The site on this target, a type 1 fimbrial protein from an unclassified Pseudomonas, poses a mixed chemical problem. It is built mostly from loops, where exposed hydrophobic side chains lie beside small polar residues and bare backbone. A binder has to cover the greasy parts while replacing the hydrogen bonds to water that the polar parts give up.

The binder is an antibody Fv. Its residues are marked HC (heavy chain) or LC (light chain), and unmarked residues belong to the target. Numbering runs sequentially along each chain, not by an antibody scheme. All structures and binding outcomes here are computed predictions, not measurements.

Target sequence: MRAIPCEKVEANGRVLTVSLRLDPIGPVIDATNGVLSLTPGAGTATGVGLQVLHLSGGPWMLSQNQLLNTVLGPGTTSLNIPMSARYLQTASTITPGTANAVATYTIIYQ

Starting design, the first running best: VH: DVQLQQSGAELVRPGASVKLSCKASGYNFLYHVIHWVKQTPVHGLEWIGAILPYFDQEAYSQKFKGKATKTADKSSSTAYMELRSLTSEDSAVYYCTIEDPDTMTQAYWGQGTLVTVSS VL: DIVMTQSPKSMSMSVGERVTLSCKASENVNNYISWYQQKPEQSPKLLIYGASNRHTGVPDRFTGSGSATDFTLTLSSVQAEDLADYYCGQNHGEPITFGAGTKLELK

A model of the two together, with the target as the first chain:
């Protein structure tokens, strides 16, 4: 994920903690392991999901606030949230097709 | 045949900076996460952070934020780590390692670079 | 940070004996655990990933097991070449953290 622009922080020189929540658009395959369903449609692949991961290789848990390993100080103008993804077999057989997935994100400042 | 060749041992004074290199071959450098790990007898293995060269995405352990800076040179398939404001606490062996995308685990390790900080 | 606690700190064994090394996580790490072997003057070598999967080229005498917080590495029959330090590491949470290691000595 590329850098996300953020509003400049000017609150008394305070440092803010940041959390991110990823919410799937549709049904989720495995929220605790970060596994999204593919966008449904004719020609969509079956038997696979898209796993969202931290760069360290661990799962990006879905539908809950995940505290980021960063803080926002005065003058910060952007927030970089590093992620990776891989396709994961979720059924005994796979059918080929398109393999897109979508999630919404929410950034929580504290 | 995956290989990670790290730069040679460094003997440096307190307060200086050092830039360590890790030259990769045998795989597509752009698409694999590179990690840096510090090893000392006192603290054992400590994860410093990671970089994915294709997107220039980085992650750091909070402990090493401000101490270490990671970069990657795509044209030479070389990752770098700079350690600044060196103290005796920075004396260690430093490894680069790449993540195997199938296991999401540090499968291939460089030979390590010994950094010795002495006055 | 997730603390990984390894035991024992060291052990001495004879060739052919069965060895069991312990690794405990301070939080649930599901199966996001790996085991590494480090011989003197060498870098770590991945043995086990995902708690129980042997990395390519690792002999079947190495077996990983466990889940959630309690993990073990078992050598069914120790060989002279297995003299090394053994580390567990987790990457379920960030930062990645490692245990302090277990030294395996032969004699």
């Amino acid at each position: 994920m590329r850098a996300i622009p953020c509003e400049k922080v000017e609150a008394n020189g305070r440092v803010l903690t940041v959390s991110l929540r990823l919410d799937p658009i549709g049904p989720v395959i495995d929220a605790t392991n970060g596994v999204l369903s593919l966008t449904p449609g004719a020609g969509t692949a079956t038997g696979v999901g898209l796993q969202v991961l931290h760069l360290s290789g661990g799962p990006w848990m879905l539908s809950q606030n995940q505290l980021l390993n960063t803080v926002l100080g005065p003058g910060t103008t952007s927030l970089n949230i590093p992620m990776s993804a891989r396709y994961l077999q979720t059924a005994s057989t796979i059918t080929p097709g398109t393999a897109n997935a979508v999630a919404t994100y929410t950034i929580i400042y504290q | 045949d995956v290989q990670l060749q790290q730069s040679g041992a460094e003997l440096v004074r307190p307060g200086a900076s050092v830039k360590l290199s890790c030259k990769a071959s045998g795989y597509n450098f752009l698409y694999h996460v590179i990690h840096w790990v510090k090893q000392t007898p006192v603290h054992g293995l400590e994860w410093i952070g990671a970089i994915l060269p294709y997107f220039d995405q980085e992650a750091y352990s909070q402990k090493f934020k401000g101490k270490a800076t990671k970069t990657a040179d795509k044209s030479s398939s070389t990752a770098y780590m700079e350690l600044r404001s060196l103290t005796s606490e920075d004396s260690a062996v430093y490894y680069c390692t790449i993540e195997d995308p199938d296991t999401m685990t540090q499968a291939y390790w460089g030979q390590g670079t010994l950094v010795t900080v002495s006055s | 940070d997730i603390v990984m606690t390894q035991s024992p700190k060291s052990m001495s064994m004879s060739v052919g004996e069965r060895v069991t090394l312990s690794c405990k996580a301070s939080e649930n790490v599901n199966n996001y655990i790996s085991w590494y072997q480090q011989k003197p003057e060498q870098s770590p070598k991945l043995l086990i990933y995902g708690a129980s999967n042997r990395h390519t080229g690792v002999p079947d005498r190495f077996t990983g097991s466990g889940s959630a917080t309690d993990f073990t590495l078992t050598l069914s029959s120790v060989q002279a070449e297995d003299l090394a330090d053994y580390y567990c590491g987790q990457n379920h949470g960030e930062p990645i953290t490692f245990g302090a290691g277990t030294k395996l000595e032969l004699k």

## Trial 1: HC Val33

Problem: Does HC Val33→Phe strengthen or weaken the complex?

Solution: It is predicted to weaken it. HC Val33, in CDR-H1, packs against Leu55, and with phenylalanine the complex has no reliable pose. Both side chains are hydrophobic, so the likely trouble is a ring too large for the space.

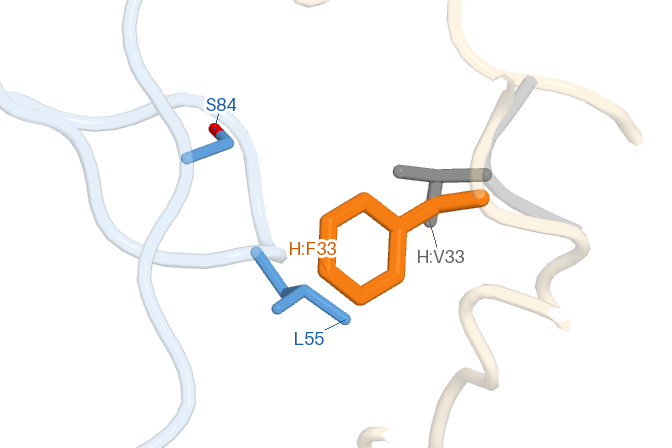
HC Val33→Phe near Leu55 and Ser84, overlaid on the earlier pose, with the old side chain gray, the new one orange and target residues blue. Here and below, any dashes link polar atoms that lie close in one sampled model; a bond that most other predictions lack is treated as absent in the text.

## Trial 2: HC Ala59

Problem: Assess whether HC Ala59→Asp damages binding.

Solution: It doesn't; predicted binding is stable. This CDR-H2 residue keeps its contact with Leu55 and adds Pro82, while LC Glu94 picks up His54. The carboxylate finds no hydrogen-bond partner on the target, which may be why the added contact brings no benefit. HC Ala59 stays.

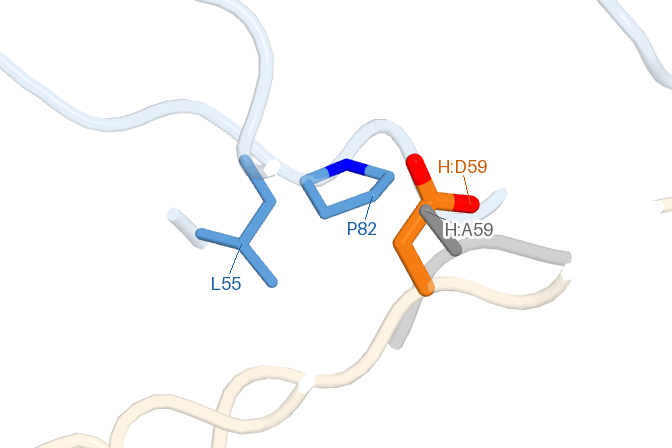
HC Ala59→Asp with Leu55 and Pro82.

## Trial 3: HC Ile51, HC Met104 and LC Ile96

Problem: Should I prioritize HC Ile51→Phe/HC Met104→Asp/LC Ile96→Tyr when choosing binders to make?

Solution: No, deprioritize it; predicted binding falls. Originally HC Ile51 (CDR-H2) grazes Leu55, HC Met104 (CDR-H3) lies against Leu53 and Arg86, and LC Ile96 (CDR-L3) rests on Ser56. The variant cannot be placed with confidence. A charge beside Leu53 or crowding by either new ring could be responsible, but the trial cannot separate them.

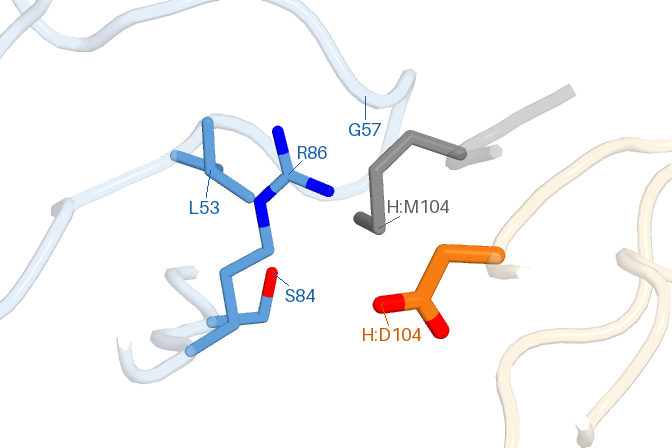
HC Met104→Asp, overlaid on the earlier pose, with Leu53, Gly57, Ser84 and Arg86.

## Trial 4: LC Tyr32

Problem: Relative to the running best, would LC Tyr32→Phe be expected to raise or lower binding?

Solution: Lower it, most likely. This CDR-L1 tyrosine lays its ring over Gly58 and Pro59 and hydrogen-bonds to Asn33 and Gln51. Phenylalanine lacks only the hydroxyl, yet the pose becomes uncertain, suggesting that those bonds help anchor the starting design.

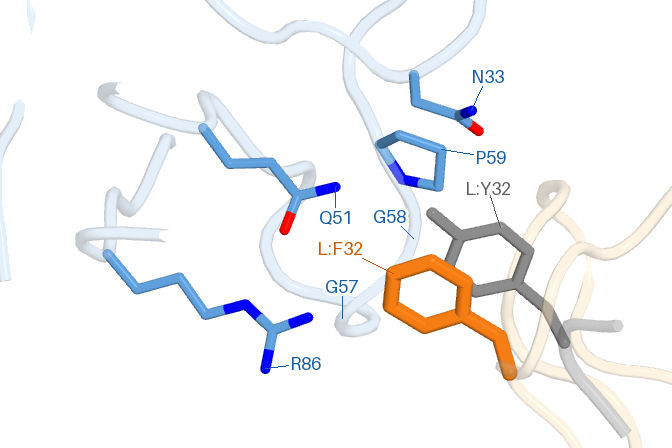
LC Tyr32→Phe with Asn33, Gln51, Gly57, Gly58, Pro59 and Arg86.

## Trial 5: HC Gln57

Problem: How does HC Gln57→Lys stack up against the running best on binding?

Solution: Behind it, by prediction. In CDR-H2, HC Gln57 hydrogen-bonds to the backbone of Met1 and packs against Met1, Leu55 and Pro82. Lysine yields no dependable pose. A neutral amide can both donate and accept hydrogen bonds, and probably suits this largely nonpolar patch better than a positive charge does.

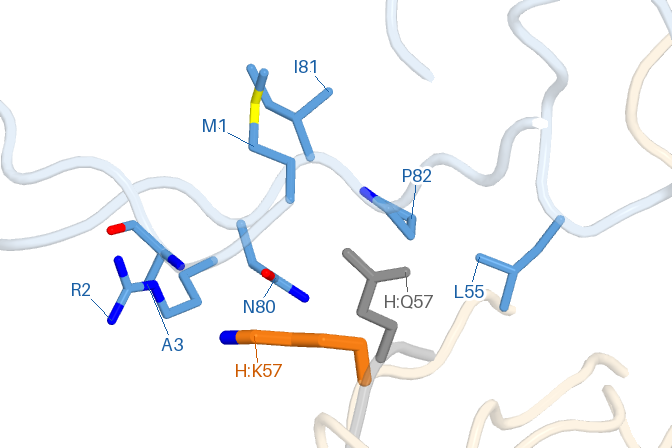
HC Gln57→Lys, overlaid on the earlier pose, with Met1, Arg2, Ala3, Leu55, Asn80, Ile81 and Pro82.

## Trial 6: LC Asn91

Problem: Does LC Asn91→Asp improve complementarity at the interface?

Solution: No, predicted binding worsens. LC Asn91, in CDR-L3, bonds through its side chain to the backbone of Ser56, and through its own backbone to that of Gly58. With aspartate, no clear binding arrangement emerges. The shape is nearly the same, so the likely cause is trading a hydrogen-bond donor for a negative charge against the loop.

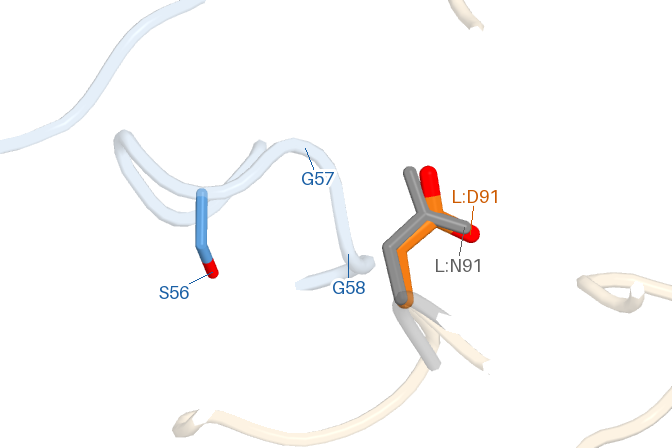
LC Asn91→Asp with Ser56, Gly57 and Gly58.

## Trial 7: LC Tyr32

Problem: Does LC Tyr32→Ala strengthen or weaken the complex?

Solution: It weakens the modelled complex, leaving the pose unresolved. Alanine removes both the hydroxyl that reaches Asn33 and Gln51 and the ring that covers Gly58 and Pro59. Since phenylalanine also falls behind, this trial cannot show what the ring alone is worth.

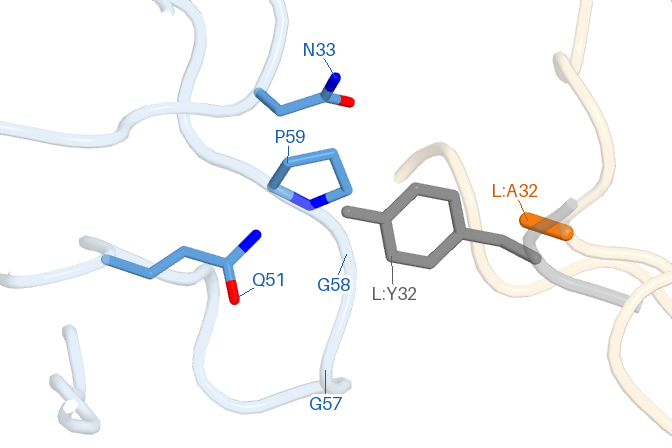
LC Tyr32→Ala with Asn33, Gln51, Gly57, Gly58 and Pro59.

## Trial 8: HC Glu99

Problem: Assess whether HC Glu99→Arg damages binding.

Solution: It does; predicted binding suffers. HC Glu99, in CDR-H3, makes only glancing contact with Leu55 and Gly57, and the arginine variant has no trustworthy pose. A longer, positively charged side chain may be hard to accommodate so close to the loop.

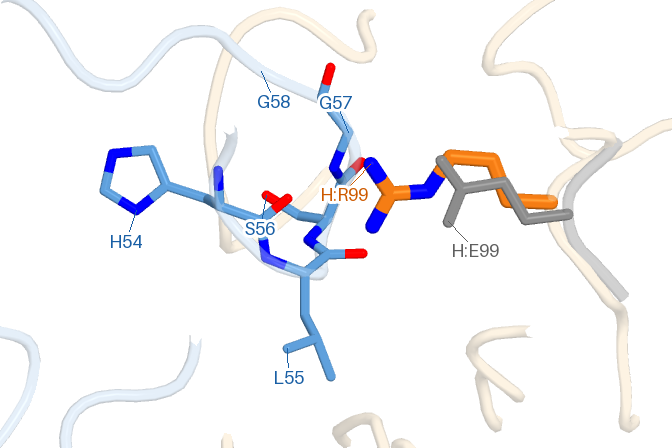
HC Glu99→Arg, overlaid on the earlier pose, with the loop from His54 to Gly58.

## Trial 9: HC Ala50

Problem: Should I prioritize HC Ala50→Tyr?

Solution: No, deprioritize it; binding is expected to fall. The methyl group of this CDR-H2 alanine just brushes Leu55, and with tyrosine the docking becomes uncertain. As at HC Val33, there seems to be too little room for a ring. A light contact need not mean an empty cavity.

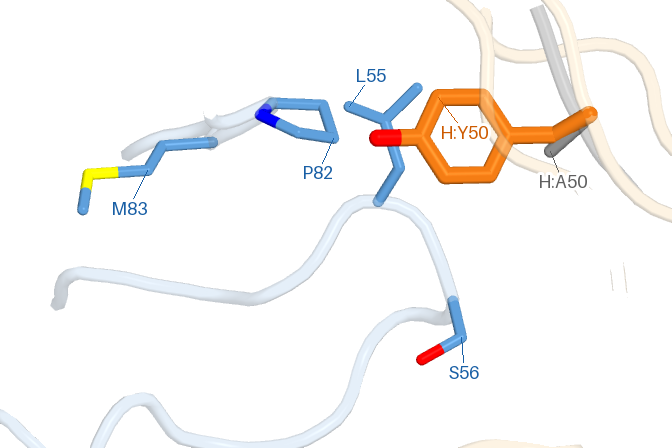
HC Ala50→Tyr, overlaid on the earlier pose, with Leu55, Ser56, Pro82 and Met83.

## Trial 10: HC Asp102

Problem: Would HC Asp102→Glu be expected to raise or lower binding relative to the running best?

Solution: Neither; it would likely leave binding unchanged. The CDR-H3 aspartate only skims Arg86. Glutamate hydrogen-bonds to it, but through the binder's backbone, so the longer side chain appears to add little. HC Asp102 stays.

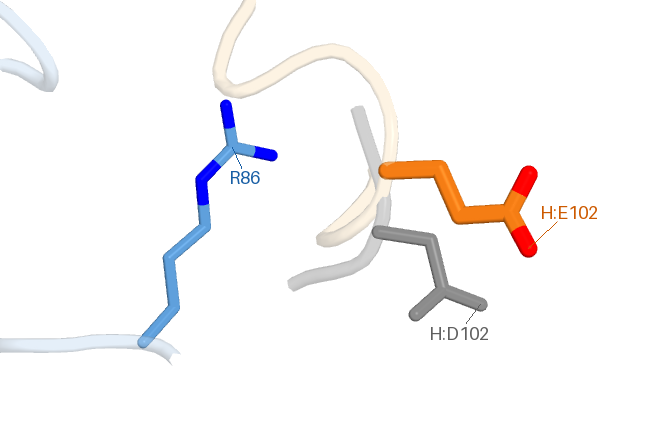
HC Asp102→Glu with Arg86.

## Trial 11: HC Glu99

Problem: How does HC Glu99→Gln stack up against the running best?

Solution: Ahead of it in predicted binding. The faint contacts with Leu55 and Gly57 merely extend to Ser56, which hardly explains the gain. Plausibly, a neutral amide is cheaper to bury against this loop than either glutamate or arginine. The mutation is carried forward.

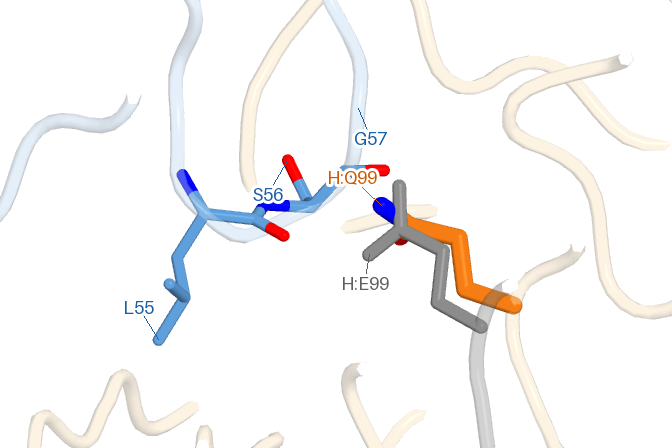
HC Glu99→Gln with Leu55, Ser56 and Gly57.

## Trial 12: HC Met104, LC Asn30 and LC His92

Problem: Does HC Met104→Leu/LC Asn30→Arg/LC His92→Phe improve complementarity at the interface?

Solution: Yes, predicted binding improves. HC Leu104 keeps methionine's packing against Leu53, Gly57 and Arg86. LC Phe92, in CDR-L3, covers Pro59 and Met61 as histidine does, with a less polar ring. In CDR-L1, where LC Asn30 scarcely reaches Thr32 and Asn33, the longer arginine packs against Thr32 and hydrogen-bonds to its backbone and to Asn33.

Elsewhere, HC Gln99 gains bonds to the backbone of Leu55 and Ser56, while LC Tyr32 loses its bond to Gln51. No single mutation can be credited, and all three enter the running best.

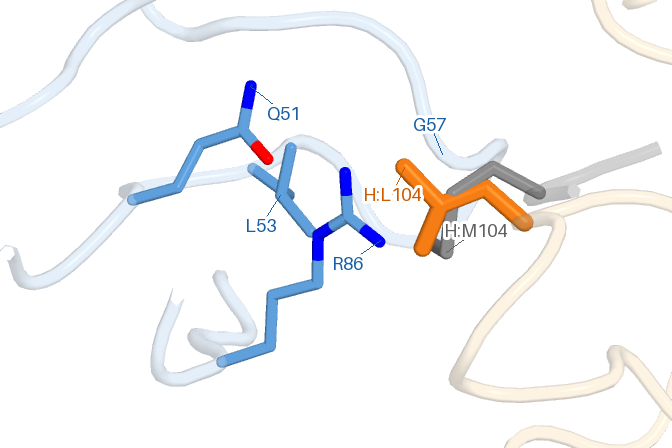
HC Met104→Leu with Gln51, Leu53, Gly57 and Arg86.

## Trial 13: LC Glu94

Problem: Does LC Glu94→Val strengthen or weaken the complex?

Solution: It is predicted to weaken it severely. This CDR-L3 glutamate packs against His54 and Ser56, and hydrogen-bonds to the Ser56 side chain and the backbone of Leu55 and Ser56. The valine variant has no credible pose, probably because a nonpolar side chain leaves those groups without a partner.

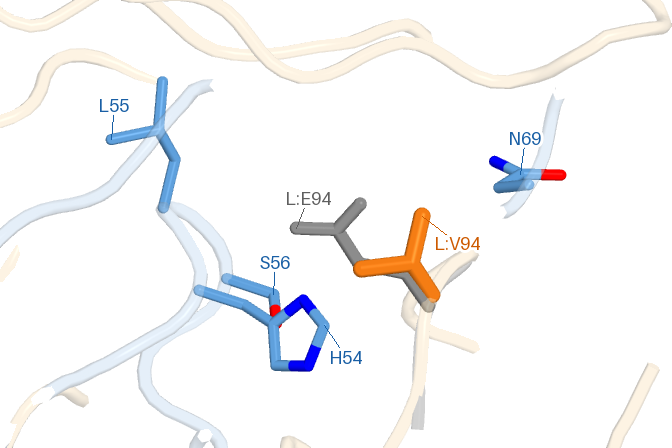
LC Glu94→Val, overlaid on the earlier pose, with His54, Leu55, Ser56 and Asn69.

## Trial 14: LC Pro95

Problem: Assess whether LC Pro95→Ser damages binding.

Solution: It doesn't; predicted binding improves. The CDR-L3 proline has no consistent target contact, whereas serine hydrogen-bonds to Asn69. Its neighbours adjust too: the LC Gly93 backbone bonds to Ser56, and LC Glu94 gives up packing on Ser56 to lie against Asn69 and bond to its backbone. Removing proline's constraint may allow this shift.

The gain comes despite the loss of HC Gln57's contact with Pro82 and LC Tyr32's bond to Asn33, so the tyrosine hydroxyl may now matter less than at the start. LC Ser95 is carried forward.

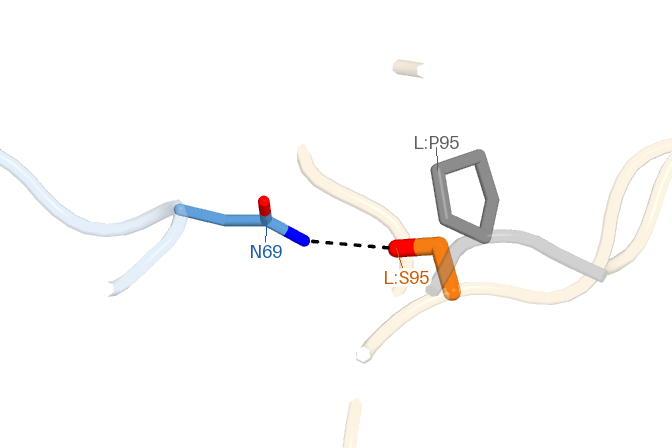
LC Pro95→Ser with Asn69.

## Trial 15: LC Tyr32, LC Glu94 and LC Ile96

Problem: Should I prioritize LC Tyr32→Val/LC Glu94→Phe/LC Ile96→Asn?

Solution: No, deprioritize it; predicted binding falls sharply. LC Val32 loses the tyrosine's hold on Gly58 and Pro59. LC Phe94 keeps touching His54 and Asn69 and spreads onto Trp60, Leu67 and Leu68, but cannot make glutamate's bond to the Asn69 backbone. LC Asn96 still packs against Ser56 and adds a bond to its backbone.

HC His35 also gains contact with Ser56, but the HC Gln57 bond to Met1, the HC Gln99 bond to Ser56 and the HC Gln62 contact with Asn69 disappear. Blame cannot be assigned to one mutation, though the result agrees with the earlier losses at LC Tyr32 and LC Glu94.

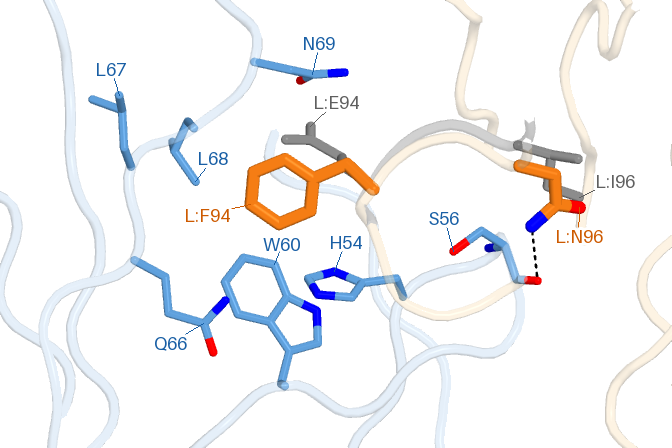
LC Glu94→Phe/LC Ile96→Asn with His54, Ser56, Trp60, Gln66, Leu67, Leu68 and Asn69.

## Trial 16: HC Glu58

Problem: Relative to the running best, would HC Glu58→Thr be expected to raise or lower binding?

Solution: Neither; binding would likely stay about the same. The CDR-H2 glutamate only grazes Leu55 and Pro82. With threonine, the binder's backbone bonds to Asn80, and HC Gln57 shifts its packing from Leu55 to Pro82. This looks like an even trade, and HC Glu58 stays.

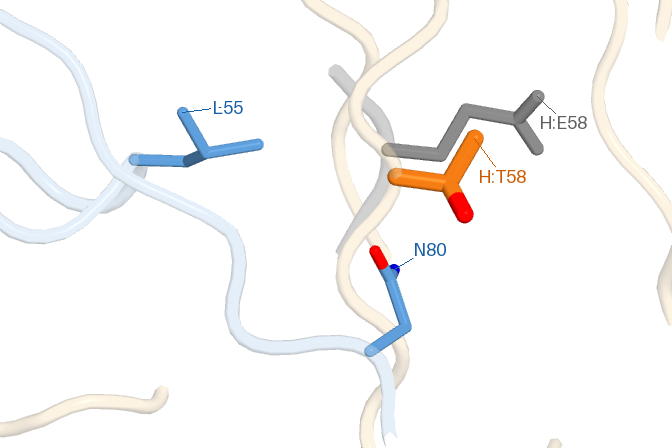
HC Glu58→Thr with Leu55 and Asn80.

## Trial 17: HC Ile34

Problem: How does HC Ile34→Val stack up against the running best?

Solution: Roughly level in predicted binding. Neither side chain at this CDR-H1 position makes lasting contact with the target, so trimming a methyl-sized piece presumably goes unfelt at the interface. HC Ile34 stays.

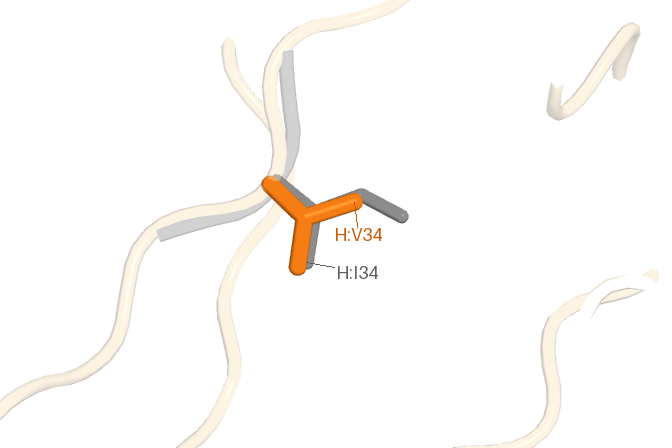
HC Ile34→Val, with no target residue near enough to draw.

## What the target wants

The best design overall comes from trial 14 and carries HC Glu99→Gln/HC Met104→Leu/LC Asn30→Arg/LC His92→Phe/LC Pro95→Ser. It is predicted to bind far better than the starting design, with a confidently modelled interface.

Final design: VH: DVQLQQSGAELVRPGASVKLSCKASGYNFLYHVIHWVKQTPVHGLEWIGAILPYFDQEAYSQKFKGKATKTADKSSSTAYMELRSLTSEDSAVYYCTIQDPDTLTQAYWGQGTLVTVSS VL: DIVMTQSPKSMSMSVGERVTLSCKASENVRNYISWYQQKPEQSPKLLIYGASNRHTGVPDRFTGSGSATDFTLTLSSVQAEDLADYYCGQNFGESITFGAGTKLELK

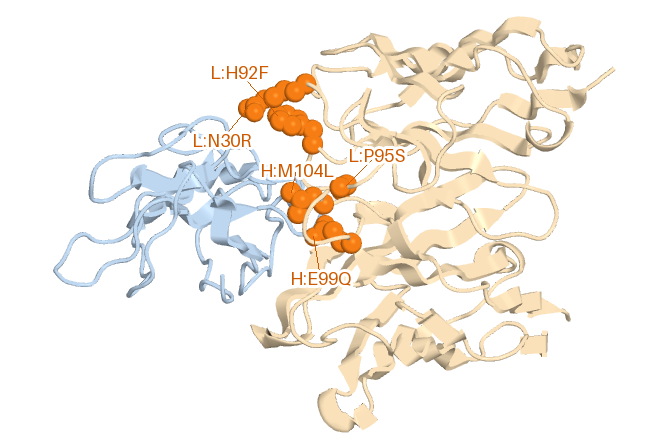
The whole final complex, with the target pale blue, the binder pale orange and side chains that differ from the start as orange spheres.

The loop from His54 to Pro59 is the centre of the interface. The predictions favor neutral amides against its backbone, at HC Gln99 and LC Asn91, and compact side chains around Leu55, at HC Val33 and HC Ala50. HC Gln57 adds another amide, bonding to the backbone of Met1 and Met83. The rings of LC Tyr32 and LC Phe92 cover Pro59, and HC Leu104 lies against Leu53 and Arg86.

Around this centre, the predictions favor hydrogen-bonding side chains: LC Glu94 and LC Ser95 at Asn69, and LC Arg30 at Thr32 and Asn33. Support for LC Arg30, LC Phe92 and HC Leu104 applies only to the three together. Positions HC 34, 58, 59 and 102 tolerate the substitutions tried, without gain.

The predictions argue against aromatic bulk at HC 33 and HC 50, charged replacements for the three amides, nonpolar residues at LC 94, and giving up LC Tyr32. Overall, they favor a binder that fits closely around Leu55 and supplies partners for the loop's polar backbone.